# Side-chain changes in a minibinder against a Parcubacteria sulfatase-modifying factor domain protein

The target is a sulfatase-modifying factor enzyme domain-containing protein from the unclassified Parcubacteria group; the sequence used here may be a single domain of it. The site comprises a helix and a nearby loop, which present aromatic and aliphatic side chains alongside charged ones. The binder has 63 residues and forms two helices joined by a loop.

Target sequence: MGREVRLVPADWEHPRDEHGKYKPLFNDDYVTVAWEWMHEAKLWSEQKHPEQDSKYNFYWEWSDMPPEENLYRPAWIEDNRTHFQMYETTSEGTPISPVMETKEELAHWLADNNANAFGGMTATYEEWLTTIERGWAVSLVGEAGKGLVSGVEGMRKIES

Starting binder sequence: DDDIYEEILELIEEILDVLEKIFDDDEGKADTEFDWERLRKLFEELYIKIREERKRKRRERRR

Computed backbone of the complex, before any changes:
């Protein structure tokens, strides 16, 4: 799993399932994804879709099902996306940190609390901060003389 | 047959109308809550109809 910082509202609470576990969410907002799906279905019906294939008369015969609200983040007002939270991701994600007001507070929290960079590995404040400034890190990278390290730890090399 | 496809397209149009209203809503929270409730119901109906259409289409190919 990689790491990804997400911009969230100050009062954001990531949803949990009936067992109290975080439900994985895409970082795409539901309203935009829903609109795009519906708009593409209309284009298909008009024979104007970029991927138009005469084998399929209708978009839903070719595409996945319409997006489900519970797989996507809410459509927040952009002015309210003022806070930072670290997520562990493949394509969907779950949070590994609280919601923090600043990038620096988030990096400090992640370092001070030995947050999992990958597979039980941890990272320094500077490695977390560089990851947050970039926006994401992969799960593992190769480092000369060390083998595999977490992608967050690999950020220390970017500054040299 | 063609009737279910038209029903699905009509639902898509209704959903687009609601989504455009939500996109444009900078001001009315009460209207937003009603629009979200309606959106969820429309999506539920759409999902059912597409699933049924896919199941029927699969049976037709086997014949």
């Amino acid at each position: 799993m990689g790491r990804e910082v997400r911009l969230v509202p100050a009062d954001w609470e990531h949803p949990r399932d009936e067992h109290g576990k975080y439900k994985p969410l895409f970082n795409d907002d539901y309203v935009t994804v829903a609109w795009e799906w519906m708009h593409e279905a209309k284009l298909w019906s008009e024979q104007k879709h970029p991927e138009q294939d005469s084998k399929y008369n209708f978009y839903w015969e070719w595409s996945d099902m319409p997006p489900e609200e519970n797989l996507y983040r809410p459509a927040w007002i952009e002015d309210n996306r003022t806070h930072f939270q670290m997520y562990e991701t493949t394509s969907e994600g779950t949070p590994i940190s609280p919601v923090m007001e600043t990038k620096e507070e988030l990096a400090h929290w992640l370092a001070d609390n030995n947050a999992n960079a990958f597979g039980g590995m941890t990272a320094t404040y500077e490695e977390w901060l560089t990851t947050i400034e970039r926006g994401w890190a992969v799960s593992l990278v190769g480092e000369a003389g060390k083998g595999l390290v977490s992608g967050v730890e690999g950020m220390r090399k970017i500054e040299s | 047959d063609d009737d279910i496809y038209e029903e699905i397209l009509e639902l898509i149009e209704e959903i687009l109308d609601v989504l455009e209203k939500i996109f444009d809503d900078d001001e009315g929270k009460a209207d937003t809550e009603f629009d979200w409730e309606r959106l969820r119901k429309l999506f539920e109906e759409l999902y059912i109809k597409i699933r049924e259409e896919r199941k029927r289409k699969r049976r037709e190919r086997r014949r």

All structures and effects on binding described here are computed, and none has been tested by experiment. Each variant is made from, and compared with, the working design, meaning the best design up to that point.

## 1. E13R

The change E13R is made in the binder's first helix, and the predicted outcome is a decline in binding. The original Glu13 rests against the target's Lys42 and forms a salt bridge with it. The variant cannot be placed reliably, so its contacts are unknown, but arginine would presumably turn that attraction into repulsion.

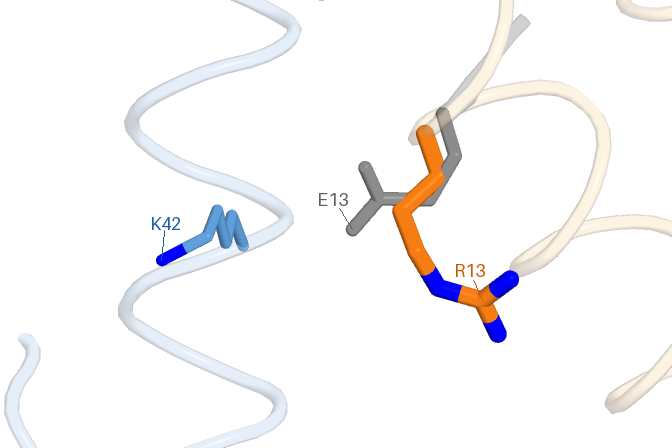
E13R beside the target's Lys42, with the old side chain in gray, the new one in orange and the target in blue. The close-ups each come from a single predicted structure, whose polar contacts are dashed; a bond that most other predictions lack is treated as absent in the text.

## 2. E53K

The binder with E53K is predicted to underperform the working design. Glu53, in the second helix, lies near the like-charged Glu61 of the target, so lysine might seem the better partner. Yet the variant has no dependable modelled position, and the starting contacts do not explain the decline.

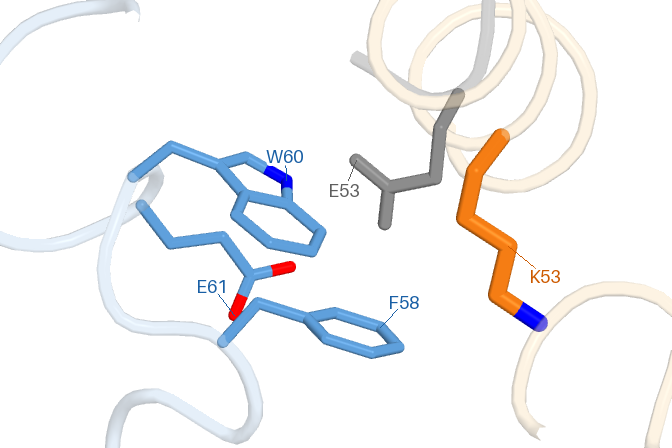
E53K with the target's Phe58, Trp60 and Glu61.

## 3. R40H

With R40H in place, the target is expected to be engaged less well than by the working design. Arg40, in the binder's second helix, lies against the target's Glu69 and forms a salt bridge with it. The variant's placement is uncertain, but histidine, being shorter and mostly uncharged at neutral pH, probably cannot maintain that pairing.

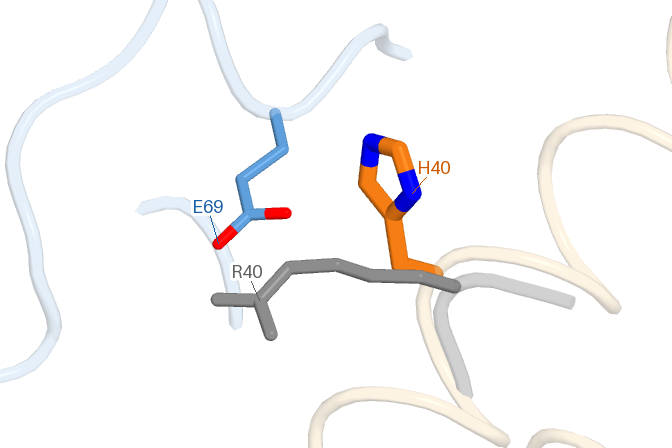
R40H, overlaid on the earlier design's pose, near the target's Glu69.

## 4. I50Y

The change I50Y brings a decline in predicted binding. Ile50, in the binder's second helix, nestles among the target's Trp60, Met65 and Pro66. No trustworthy arrangement emerges for the variant. A plausible reading is that this nonpolar recess suits a compact aliphatic group and cannot accommodate a long, rigid ring tipped with a hydroxyl.

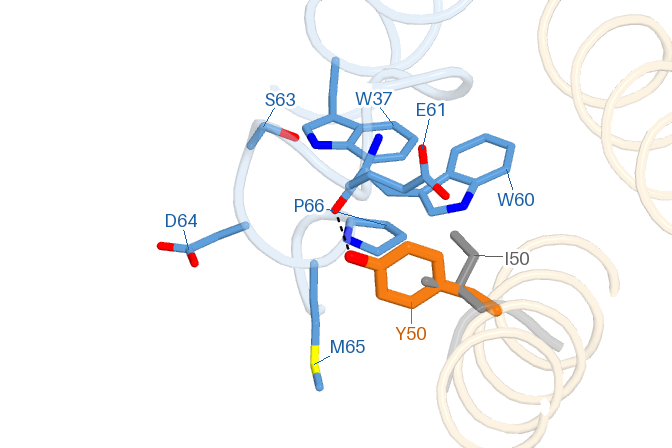
I50Y among target residues including Trp60, Met65 and Pro66.

## 5. E27L

The binder with E27L is predicted to outbind the working design by a wide margin. Glu27, in the binder's loop, has no persistent contact with the target, whereas Leu27 grazes the target's Ala75 and Ile77. Elsewhere, the binder's Glu20 gains a hydrogen bond to the target's Trp35.

These modest additions do not fully explain so large a gain. Removing a charge from the acidic loop may help the binder settle against an acid-rich target, although this is conjecture. E27L is carried forward.

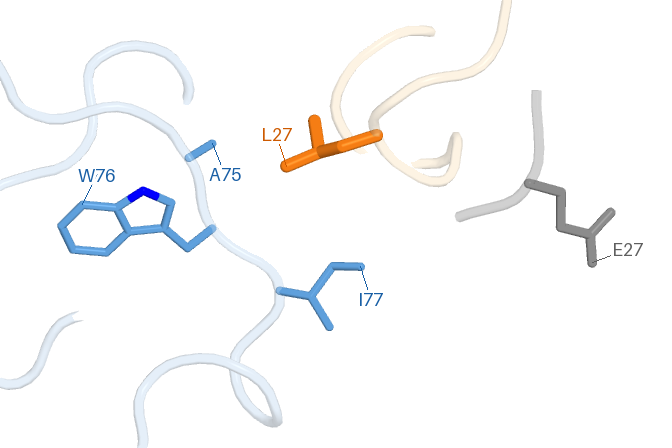
E27L near the target's Ala75, Trp76 and Ile77, with the old binder overlaid on the new pose.

## 6. I50Y on the Leu27 background

With I50Y introduced alongside Leu27, the target is expected to be engaged far less well than by the working design. Ile50 again starts in contact with the target's Trp60, Met65 and Pro66, and the tyrosine variant again cannot be positioned with confidence. A decline on both backgrounds strengthens the inference that the ring fits poorly here.

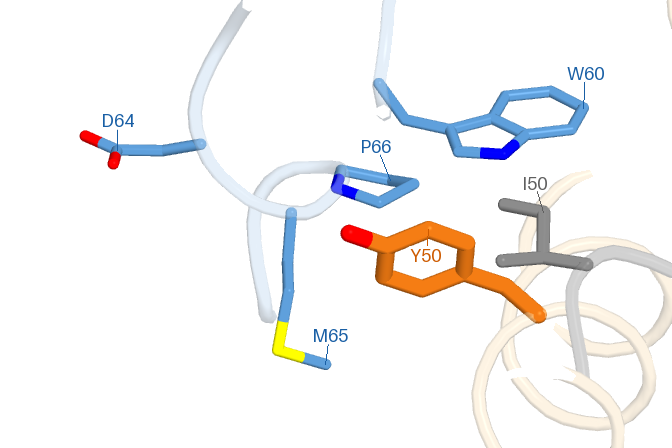
I50Y with the target's Trp60, Asp64, Met65 and Pro66.

## 7. Y5V

The change Y5V is made near the start of the first helix, and predicted binding improves. In the working design, Tyr5 touches the target's Ser45 and Phe58 and donates a hydrogen bond to the Ser45 backbone. Valine retains only the contact with Phe58.

The rest of the helix also rearranges its contacts. The binder's Ile8 leaves the target's Phe58, and Ile12 leaves Ala41 and Lys42. In exchange, Leu9 and Ile12 meet the target's Trp60, and Glu13 pairs with Lys42, restoring interactions seen in the starting complex. The smaller side chain may let the helix seat more favorably, outweighing the lost hydrogen bond. Y5V joins the working design.

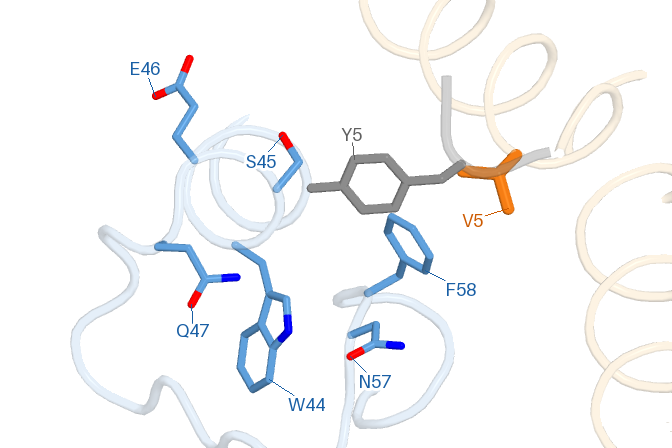
Y5V with nearby target residues, including Ser45 and Phe58.

## 8. E13K

The binder with E13K falls far short of the working design in predicted binding. Glu13 forms a salt bridge with the target's Lys42, but Lys13 finds no lasting partner. The effects reach the second helix: the binder's Phe43 loses contact with the target's Pro66, Tyr47 loses its hydrogen bond to the Pro66 backbone while gaining contact with Glu68, and Glu53 loses its hydrogen bond to Trp60. Together with E13R, this suggests that a positive charge is poorly tolerated opposite Lys42.

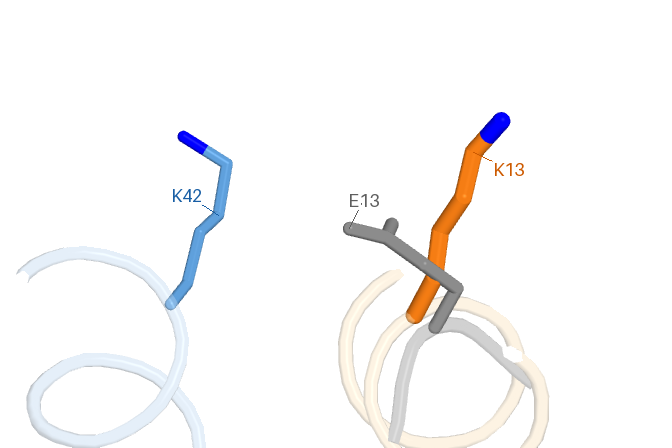
E13K beside the target's Lys42.

## 9. L46G

With L46G in place, modelled engagement of the target is much weaker. Leu46, in the binder's second helix, touches the target's Met38 and Pro66, spanning the helical and loop portions of the site. The variant yields no reliable complex. Glycine would leave a hydrophobic cavity and also tends to destabilize helices; either effect could contribute.

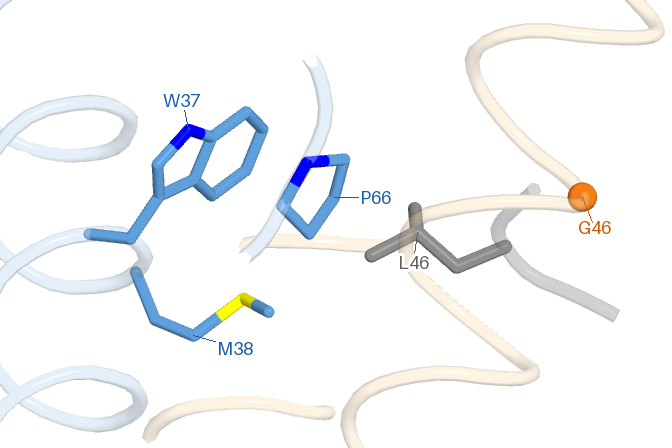
L46G, overlaid on the earlier design's pose, with the target's Trp37, Met38 and Pro66.

## 10. R51N

The change R51N lowers predicted binding. At this position in the binder's second helix, arginine and asparagine alike only brush the target's Met65, so direct contact does not account for the result. The binder's Arg54, one turn along, does lose its hydrogen bond to the backbone of the target's Ser63. Asparagine is less favorable in helices than arginine and may unsettle this segment.

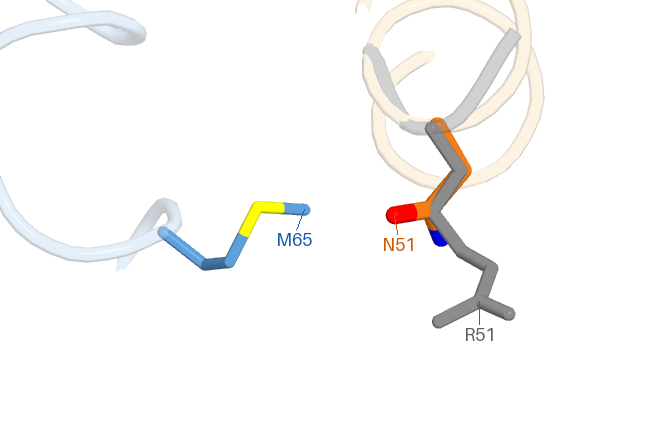
R51N near the target's Met65.

## 11. E53I

The binder with E53I is predicted to bind less well than the working design. Glu53, although close to the target's Glu61, forms a hydrogen bond with the target's Trp60. Isoleucine gives this up and leans on the target's Phe58 instead. Trp60 also loses contact with the binder's Leu9 and Ile12, and its backbone loses a hydrogen bond from the binder's Arg54. Meanwhile, the binder's Glu13 comes near the like-charged Glu46 of the target.

Both lysine and isoleucine remove the apparent repulsion at position 53, yet both fare worse. Glutamate may help to maintain the wider arrangement around Trp60.

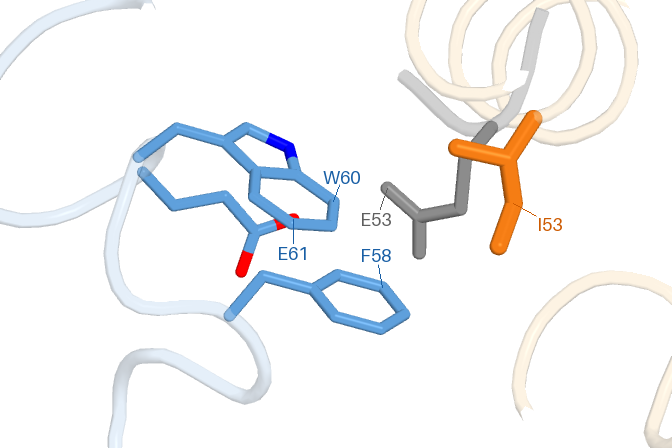
E53I with the target's Phe58, Trp60 and Glu61.

## 12. F23K

With F23K in place, the target is expected to be engaged better than by the working design. Phe23, at the end of the binder's first helix, touches the target's Val31, and Lys23 does the same, presumably through its methylene chain. The contacts therefore leave the gain unexplained. A flexible side chain with a polar tip may suit the rim of the interface better than a hydrophobic ring. F23K is retained.

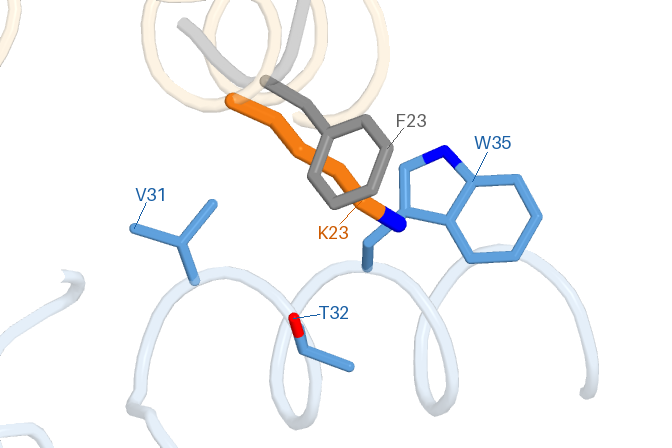
F23K beside the target's Val31, Thr32 and Trp35.

## 13. I50L

The change I50L leaves predicted binding about the same. Like isoleucine, leucine contacts the target's Trp60, Met65 and Pro66, consistent with a recess that accepts aliphatic groups of this size. The binder's Glu53 and Arg54 both lose their hydrogen bonds to Trp60 without evident cost, so those bonds alone are unlikely to explain the E53I result. The working design keeps Ile50.

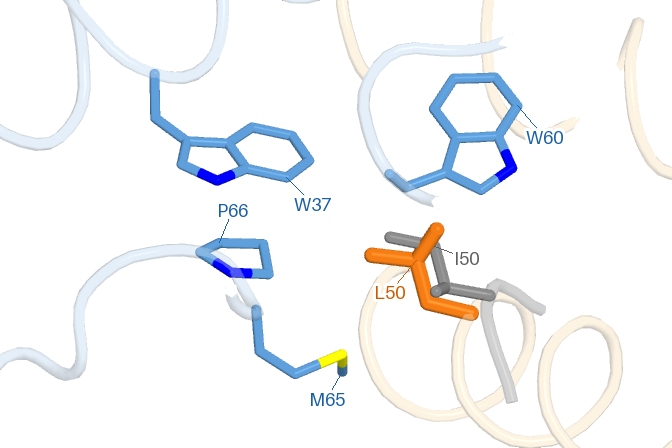
I50L among the target's Trp37, Trp60, Met65 and Pro66.

## 14. K57R

The binder with K57R roughly matches the working design in predicted binding. Lysine and arginine, late in the second helix, each form a salt bridge with the target's Glu61. Either long, positive side chain appears to serve, and Lys57 stays in the binder.

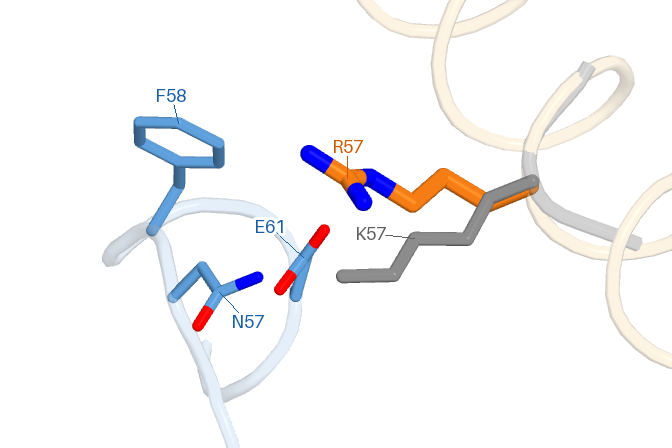
K57R with the target's Asn57, Phe58 and Glu61.

## 15. K23Q

With K23Q in place, the target is expected to be engaged about as well as by the working design. Glutamine preserves the contact that lysine makes with the target's Val31. Since it is neutral, the earlier benefit of F23K probably owes more to exchanging the ring for a flexible polar group than to adding a charge. Lys23 is kept.

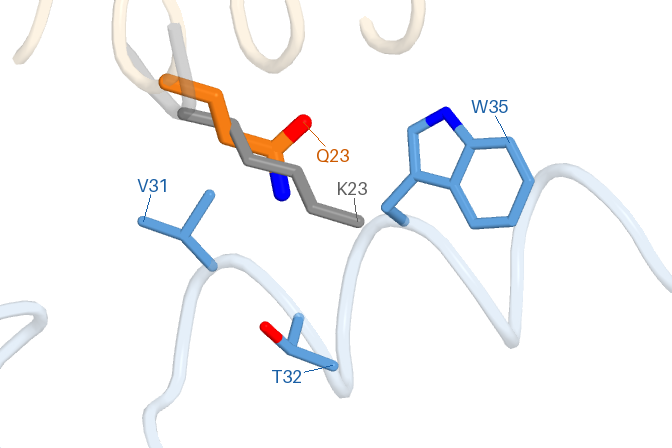
K23Q beside the target's Val31, Thr32 and Trp35.

## 16. R40W

The change R40W causes a large decline in predicted binding. Tryptophan lies against the target's Tyr30 and Glu69 but cannot form the salt bridge that Arg40 makes with Glu69. The binder's Leu46 also loses contact with the target's Pro66, and Glu53 loses its hydrogen bond to Trp60. As with histidine, a ring seems a poor substitute for a long, positive side chain here.

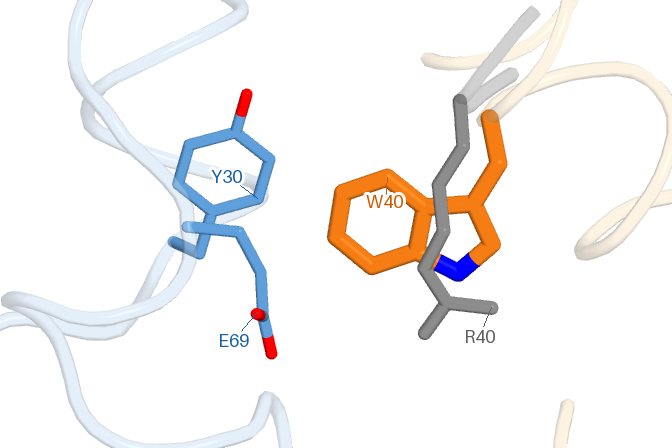
R40W with the target's Tyr30 and Glu69.

## The final design and what the target favors

The best design overall carries Y5V+F23K+E27L. It is predicted to bind far better than the starting design, and its interface is modelled with confidence.

Final binder sequence: DDDIVEEILELIEEILDVLEKIKDDDLGKADTEFDWERLRKLFEELYIKIREERKRKRRERRR

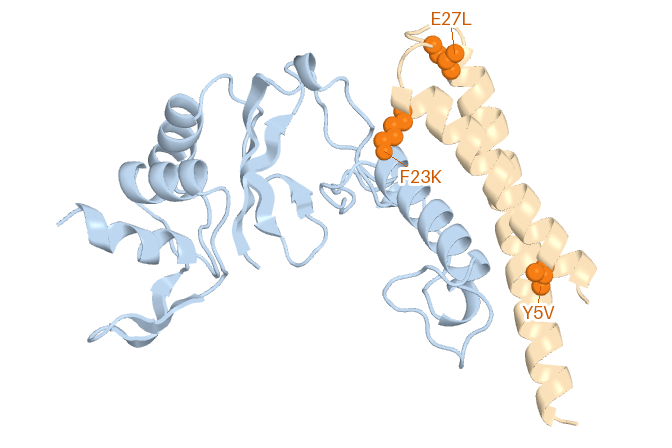
The final complex, with the target in pale blue, the binder in pale orange and the side chains that differ from the start as orange spheres.

The predictions favor a hydrophobic core spread over both binder helices. From the first, Ile8, Leu9, Ile12, Ile15, Leu16, Leu19 and Ile22 cover the target's Trp60, Met38, Trp35, Ala34 and Val31. From the second, Trp36, Phe43, Leu46, Tyr47 and Ile50 meet the target's Tyr30, Val31, Met38, Trp60, Met65 and Pro66. Of these binder positions, only 46 and 50 are varied: leucine is strongly preferred to glycine at 46, and isoleucine or leucine to tyrosine at 50.

Around this core, the predictions favor complementary charges: binder Glu13 opposite the target's Lys42, Arg40 opposite Glu69, and lysine or arginine at 57 opposite Glu61. At the margins of the binder they favor valine over tyrosine at 5, lysine or glutamine at 23, and leucine over glutamate at 27, the change with the largest computed gain. They argue against a positive charge at 13, histidine or tryptophan at 40, asparagine at 51, and replacing Glu53 with lysine or isoleucine merely because it lies near a like charge.